# Nanobody recognition of an asymmetrical bis(5'-nucleosyl)-tetraphosphatase

The target is bis(5'-nucleosyl)-tetraphosphatase [asymmetrical] from Solobacterium.

Target sequence: MKKEKSCGAIVYRKQEGVIQFLLIHQALGHWTFPKGHVEDGETEQQTAYREIIEETGVEVSFEDGFRVVNTYSPKEDTLKDVIFFLAQPIGGHEEPQPSEVSDVRWLTCVEAHAIITYPSDRALLKKAIDHIRLRGDWKEY

Starting nanobody, numbered sequentially like the target: QVQLQESGGGLVQAGGSLRLSCAASGNTRYVRYMGWYRQAPGKEREFVAAIARSGKAIYADSVKGRFTISRDNAKNTVYLQMNSLKPEDTAVYYCASGSRKYWGQGTQVTVSS

Structure prediction before any mutation:
């Protein structure tokens, strides 16, 4: 049984009172959150930071208190954990990675829910929204 | 394509300093994150430090306070200033892009006691 581990984040911002989430369109056709494999003894957040900037061009800062693991089997002999943090942008420019990512978008809650390909990623979005809502500064559209 | 070329390795006494360089050429628009990694004989390759285009740096715990990573965006070059070197810093040092698609050939750093 092979084990794989990837790390990424739900990246969100508040733009003119509206919360938006960063989504990528993978070259294979899926809309999802940015993530990638842990390499070379990196910590989970080091991996997530690297993969997010490579896939989207966005530099992020991670929030404490949010770490969600999605586990699934991409093929018969493999279990994969994908660890997701919550993050906010602190720099960079949105630019898809040419060979892996065809589009990068900031989407509202409704838009993100509609466009996300996999149910597990939609559930992850809901967990992120619930977490942000606890701070009392959420504004849905 | 991106080409990465390391330089600056060598032999140095413990307590000494070296400065490594990693020059990027080719389609460097997409080189947003550059990392340094090292591999000692018989050990797995490990992360050392990385820097984003903005200048934000991150470090492995083993080198914090001793190593400083910096970049010159105009020259598409990343530097690793290594101070207070120890024999355990002896390794081949590699630079790589954040995608892990592009790697330099490596430069040997040897720290004698």
């Amino acid at each position: 049984m092979k084990k794989e581990k990837s790390c990424g984040a739900i990246v969100y911002r508040k733009q003119e009172g509206v919360i938006q989430f960063l989504l990528i369109h993978q070259a294979l056709g899926h809309w999802t959150f940015p993530k990638g494999h842990v390499e070379d003894g990196e910590t989970e957040q080091q991996t997530a930071y690297r993969e997010i900037i490579e896939e989207t061009g966005v530099e992020v800062s991670f929030e404490d208190g949010f770490r969600v693991v999605n586990t699934y089997s991409p093929k018969e002999d493999t279990l994969k954990d994908v660890i997701f943090f919550l993050a906010q942008p602190i720099g960079g420019h949105e630019e898809p990675q040419p060979s892996e990512v065809s589009d990068v978008r900031w989407l509202t809650c409704v838009e993100a829910h509609a466009i996300i390909t996999y149910p597990s990623d939609r559930a992850l979005l809901k967990k992120a929204i619930d977490h942000i809502r606890l701070r009392g500064d959420w504004k849905e559209y | 394509q991106v080409q990465l070329q390391e330089s600056g390795g060598g032999l140095v006494q413990a307590g000494g300093s070296l400065r490594l360089s990693c020059a990027a050429s080719g389609n460097t628009r997409y080189v947003r994150y550059m990392g340094w990694y090292r591999q000692a004989p018989g050990k797995e390759r490990e992360f050392v430090a990385a820097i984003a285009r903005s200048g934000k740096a991150i470090y492995a715990d083993s080198v914090k306070g001793r190593f400083t990573i910096s970049r010159d965006n105009a020259k598409n070059t990343v530097y690793l200033q290594m101070n207070s070197l120890k024999p355990e810093d002896t390794a081949v040092y590699y630079c790589a892009s954040g995608s892990r698609k592009y790697w330099g050939q490596g430069t040997q750093v040897t720290v004698s006691s």

All structures and binding effects here are computed, not measured, and the predictions may be mistaken.

## CDR3 and the neighbouring CDR2 surface

The first design carries S99Y in the binder's CDR3, where the serine's backbone makes a hydrogen bond to target E54. The replacement is predicted to be very harmful. The model finds no reliable placement for the nanobody, so the tyrosine's contacts cannot be read. A plausible inference is that the loop needs a small side chain here to bring its backbone close to the target.

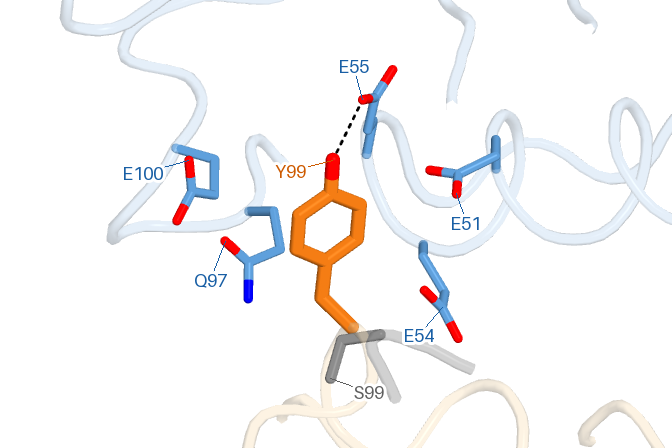
Close-up of binder S99Y with target E51, E54, E55, Q97 and E100, showing the old side chain in gray, the new one in orange and the target's residues in blue. The close-ups each come from a single predicted structure, whose polar contacts are dashed; the discussion ignores those that don't recur across predictions.

One residue earlier, G98T gives a side chain to a binder glycine whose backbone is hydrogen-bonded to target R50. This design scores far below the starting nanobody, and its binding geometry is uncertain. Glycine takes up little room and can adopt backbone angles that a branched residue such as threonine resists. Either property could matter here.

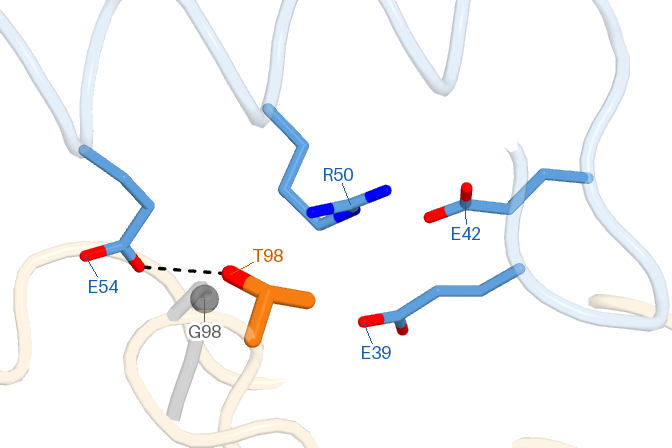
Close-up of binder G98T with target E39, E42, R50 and E54.

In CDR2, A52D replaces an alanine that rests against target E59. By the model, the nanobody is much less likely to bind, and no dependable complex emerges. The replacement would put one carboxylate beside another, so charge repulsion is a likely cause, perhaps along with the cost of stripping water from the aspartate.

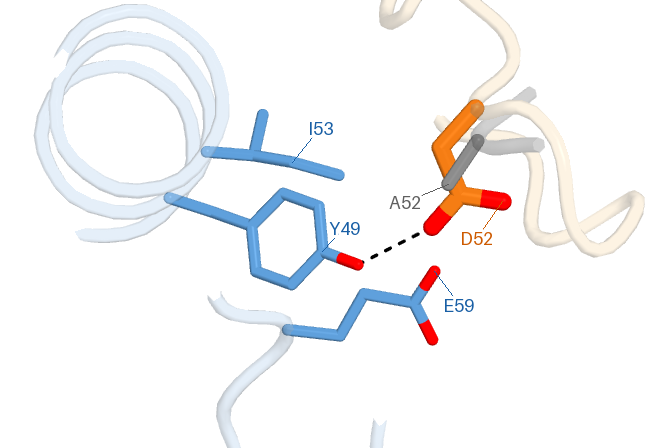
Close-up of binder A52D with target Y49, I53 and E59.

R100Q returns to CDR3. The binder's arginine forms a salt bridge with target D40 and lies against E39 and R50, close to the positive charge of the latter. The design ranks far worse, with no trustworthy arrangement of the two proteins. Glutamine can still donate hydrogen bonds but cannot form a salt bridge. Attraction to the acidic loop probably outweighs any repulsion from target R50.

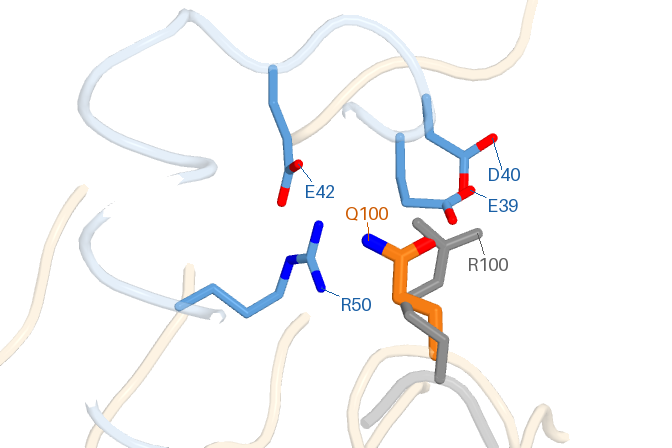
Close-up of binder R100Q with target E39, D40, E42 and R50.

With S99R, arginine takes the place of the binder serine whose backbone bonds to target E54. The result is far inferior by the score. The new side chain does form salt bridges with target E51, E55 and E100, and it lies against E54. However, binder G98 loses its hydrogen bond to target R50, binder R100 moves away from that same residue, and binder K56 leaves target I90.

Tyrosine and arginine are chemically very different, yet both fare badly at position 99, which points to their size. A long side chain may reach attractive partners while displacing the loop that carries it. The starting sequence remains the working design.

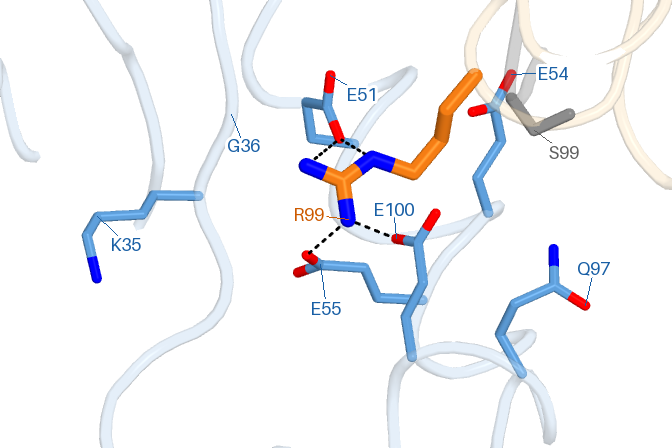
Close-up of binder S99R with target K35, G36, E51, E54, E55, Q97 and E100.

## The end of CDR2 and the CDR1 and CDR3 side chains

Y59F removes the hydroxyl from a CDR2 tyrosine that only grazes target Q46. The replacement is predicted to be helpful, and it becomes part of the working design. Phenylalanine makes equally little contact with Q46, so the interface offers no direct explanation. The effect may arise within the nanobody, in how the ring supports CDR2.

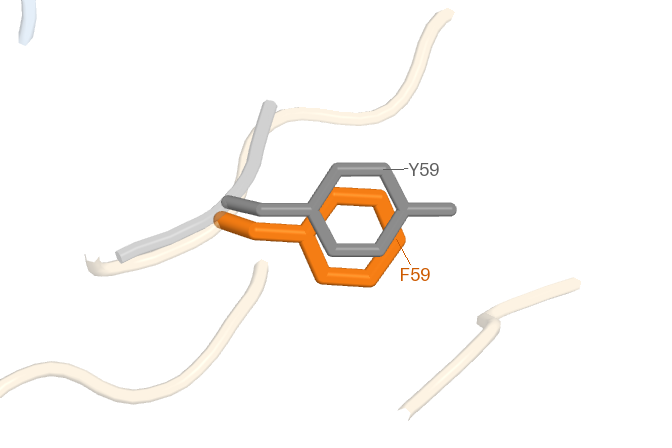
Close-up of binder Y59F, with no target residue near enough to be drawn.

R32P alters a heavily connected residue in CDR1. The binder's arginine donates hydrogen bonds to the backbone of target I53, E54, E95 and P96, forms a salt bridge with E95, and lies against I53, G57 and E95. Its own backbone also bonds to E54. The proline design scores far below the working design, and the model cannot place it with confidence.

Arginine is well suited to the end of a helix, where backbone carbonyls are left exposed. Proline offers them no donor, carries no charge, lacks a backbone NH and constrains the loop. Any of these differences could contribute.

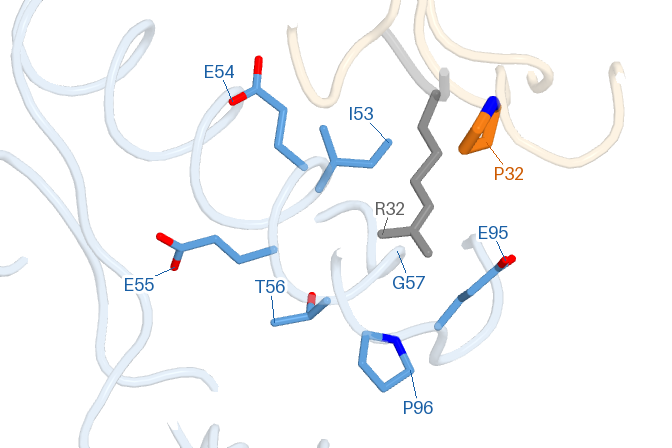
Close-up of binder R32P with target I53, E54, E55, T56, G57, E95 and P96.

I58R puts a long, charged side chain in place of a CDR2 isoleucine that packs against target Q46. The model judges this nanobody much less likely to bind and gives no reliable complex. Although the target has many acidic residues, this spot lies by the uncharged Q46 and Y49. A compact nonpolar group probably suits it better than a charge with no obvious partner.

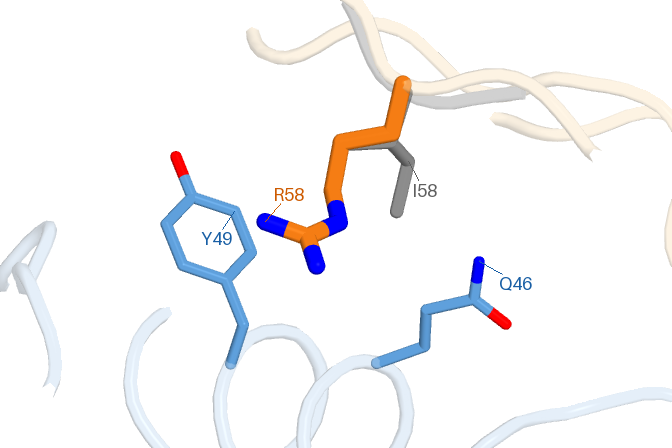
Close-up of binder I58R with target Q46 and Y49.

K101R exchanges one positive residue for another in CDR3, where the lysine just brushes the target's S99. The design ranks far worse. The arginine makes only marginal contact, now with target E100. Elsewhere, the binder's S99 gains a hydrogen bond to target E54, but binder G98 loses its bond to target R50 and binder R100 no longer lies against R50.

The bulkier charged group may shift CDR3 as a whole. As with S99R, a poor result coincides with that loop losing its hold on target R50, although this does not prove the cause.

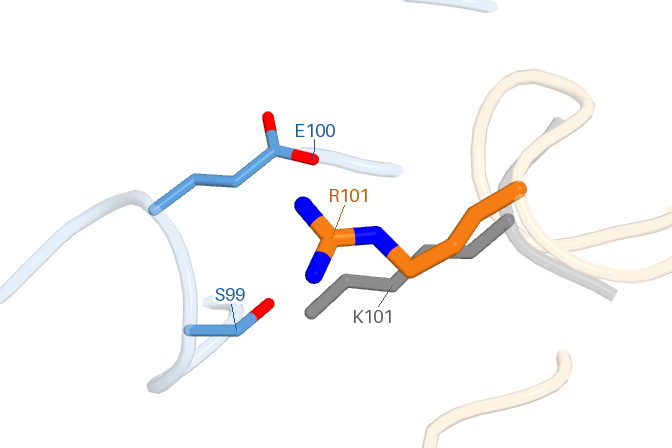
Close-up of binder K101R with target S99 and E100.

## CDR2 facing target Q46, Y49 and E59

I58L swaps the binder isoleucine that packs against target Q46 for its isomer. The design is superior by the score, so the working design now carries I58L/Y59F. Leucine packs against target Y49 instead, and binder A52 also comes into contact with that ring. Binder K101 gains a hydrogen bond to the target's S99, while binder R32 gives up its bond to the backbone of target P96.

Leucine branches one carbon farther from the backbone than isoleucine does, which may let it meet the tyrosine more closely. Together with the arginine result, this suggests that position 58 calls for a nonpolar side chain and is sensitive to its shape.

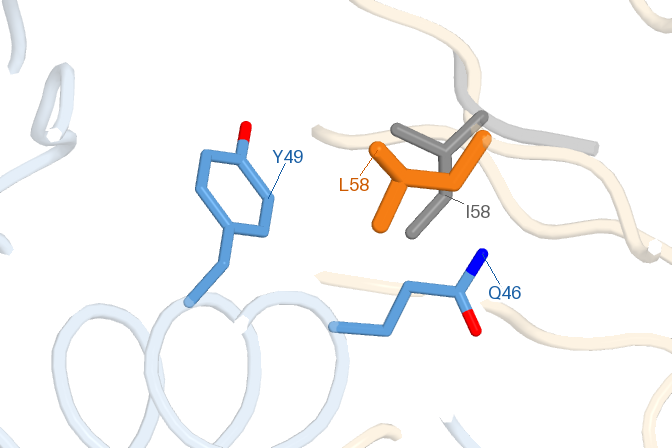
Close-up of binder I58L with target Q46 and Y49.

S54N enlarges a CDR2 serine that makes a hydrogen bond to target E59. The replacement is predicted to be strongly harmful, and the position of the nanobody becomes uncertain. Asparagine can also donate a hydrogen bond, but its donor sits farther from the backbone. The short hydroxyl side chain probably fits the gap to the carboxylate better.

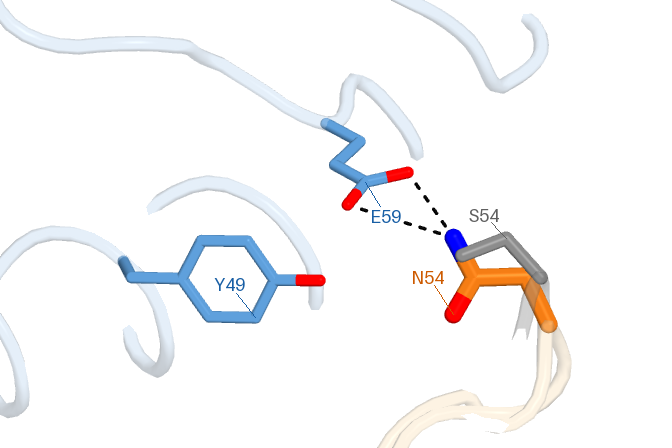
Close-up of binder S54N with target Y49 and E59.

F59S removes the ring from a binder residue whose backbone, in the current working design, is hydrogen-bonded to target Q46. This design scores below the working design. Serine retains only a faint contact with Q46, and binder A52 parts from target Y49. Around target E54, binder R32 trades its backbone hydrogen bond for a packing contact and binder Y33 loses its packing. These scattered changes suggest that the ring helps position the binding surface indirectly.

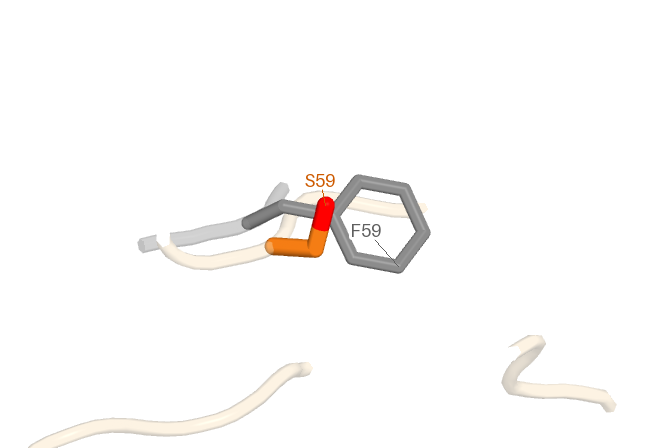
Close-up of binder F59S, with no target residue near enough to be drawn.

K56F places an aromatic ring where a CDR2 lysine lies against target Y49 and E59. It is far inferior by the score. Phenylalanine keeps the contact with Y49 but not the one with E59. Binder Y30 gains a hydrogen bond to target E95, yet the backbones of binder R32 and Y33 lose their bonds to target E54, and binder G98 loses its bond to R50.

Lysine offers a flexible hydrocarbon stem to the tyrosine and a positive charge near an acidic surface. A rigid, neutral ring may tilt the nanobody enough to disturb the other two loops.

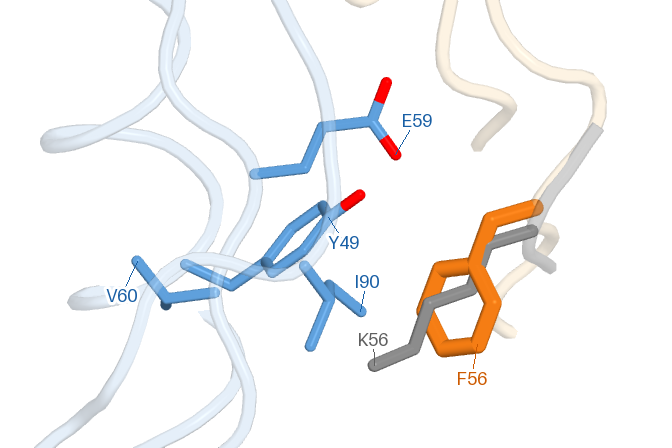
Close-up of binder K56F with target Y49, E59, V60 and I90.

## The binder loops along the target helix

G98R introduces arginine at the CDR3 glycine whose backbone bonds to target R50. By the model, binding is much less likely, and there is no credible complex to inspect. Repulsion from target R50 could play a part, but neutral threonine also does very badly here. The simpler inference is that this position needs the small size or backbone freedom of glycine.

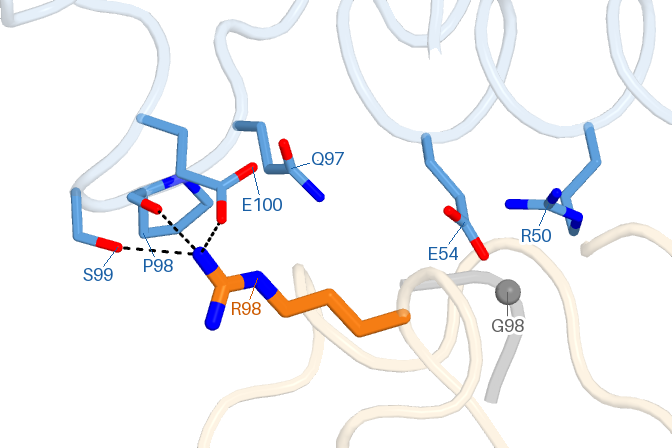
Close-up of binder G98R with target R50, E54, Q97, P98, S99 and E100.

F59R substitutes arginine for the CDR2 phenylalanine, whose contact is a backbone hydrogen bond to target Q46. The design ranks worse than the working design. Arginine hardly meets Q46, and no contacts change elsewhere. Tyrosine, serine and arginine all fall short of phenylalanine, so a fully nonpolar ring seems to be preferred, though contacts with the target say little about why.

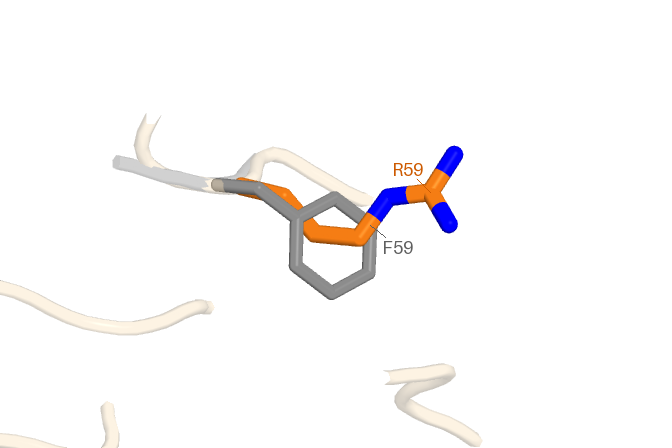
Close-up of binder F59R, with no target residue near enough to be drawn.

Y33M changes a CDR1 tyrosine that packs against target Y49, R50, I53 and E54 and bonds to E54 through its backbone. The replacement is predicted to be helpful and is kept. Methionine preserves the backbone bond and the packing against Y49, R50 and I53, while binder R32 takes over the packing against E54. Binder F47 gains contact with target D40, and binder L58 now reaches Q46 as well as Y49. Binder K56 leaves target E59, and binder K101 loses its bond to the target's S99.

A slimmer, flexible side chain may cover the nonpolar part of this helix while letting neighbouring residues settle closer.

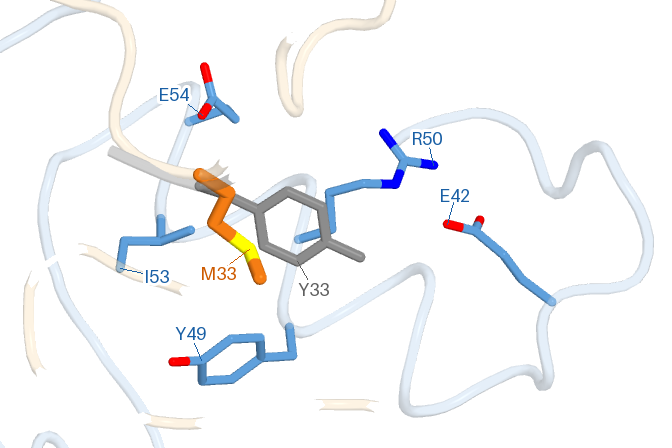
Close-up of binder Y33M with target E42, Y49, R50, I53 and E54.

## What the target asks of a binder

The best design overall carries Y33M/I58L/Y59F. It ranks far better than the starting nanobody, and its interface is predicted with confidence.

Its sequence: QVQLQESGGGLVQAGGSLRLSCAASGNTRYVRMMGWYRQAPGKEREFVAAIARSGKALFADSVKGRFTISRDNAKNTVYLQMNSLKPEDTAVYYCASGSRKYWGQGTQVTVSS

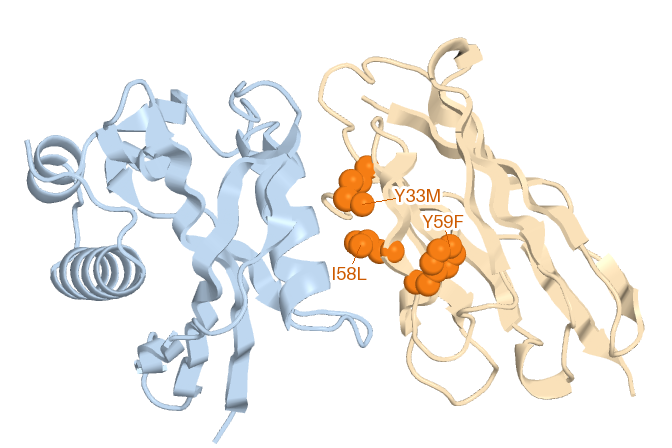
The whole final complex, with the target in pale blue, the binder in pale orange and the side chains that differ from the start as orange spheres.

The predictions favor a nonpolar centre flanked by positive charges. In the centre, binder M33 covers target Y49, R50 and I53, and L58 meets Q46 and Y49. On one side, binder R32 bonds to the target backbone at the helix end and joins R29 in pairing with target E95, while Y30 lies along that loop. On the other, binder R100 pairs with target E39, D40 and E42, and the framework residues Y37, R45 and F47 gather around D40. Of these flanking residues, only R32 and R100 are tested by replacement.

The model also favors small residues where the loops approach closely: G98 for its backbone bond to target R50, serine at binder position 99, S54 for its bond to target E59, and alanine over aspartate at 52. It prefers lysine to the alternatives tried at binder positions 56 and 101, and phenylalanine at 59.

The predictions argue against bulk at binder positions 98 and 99, negative charge beside target E59, and loss of the arginines at 32 and 100. They also argue against adding arginine simply because the target is acidic, since every new arginine ranks worse, even one that forms salt bridges. The predicted gains come from modest changes to uncharged side chains that leave the backbone hydrogen bonds to target R50 and E54 in place.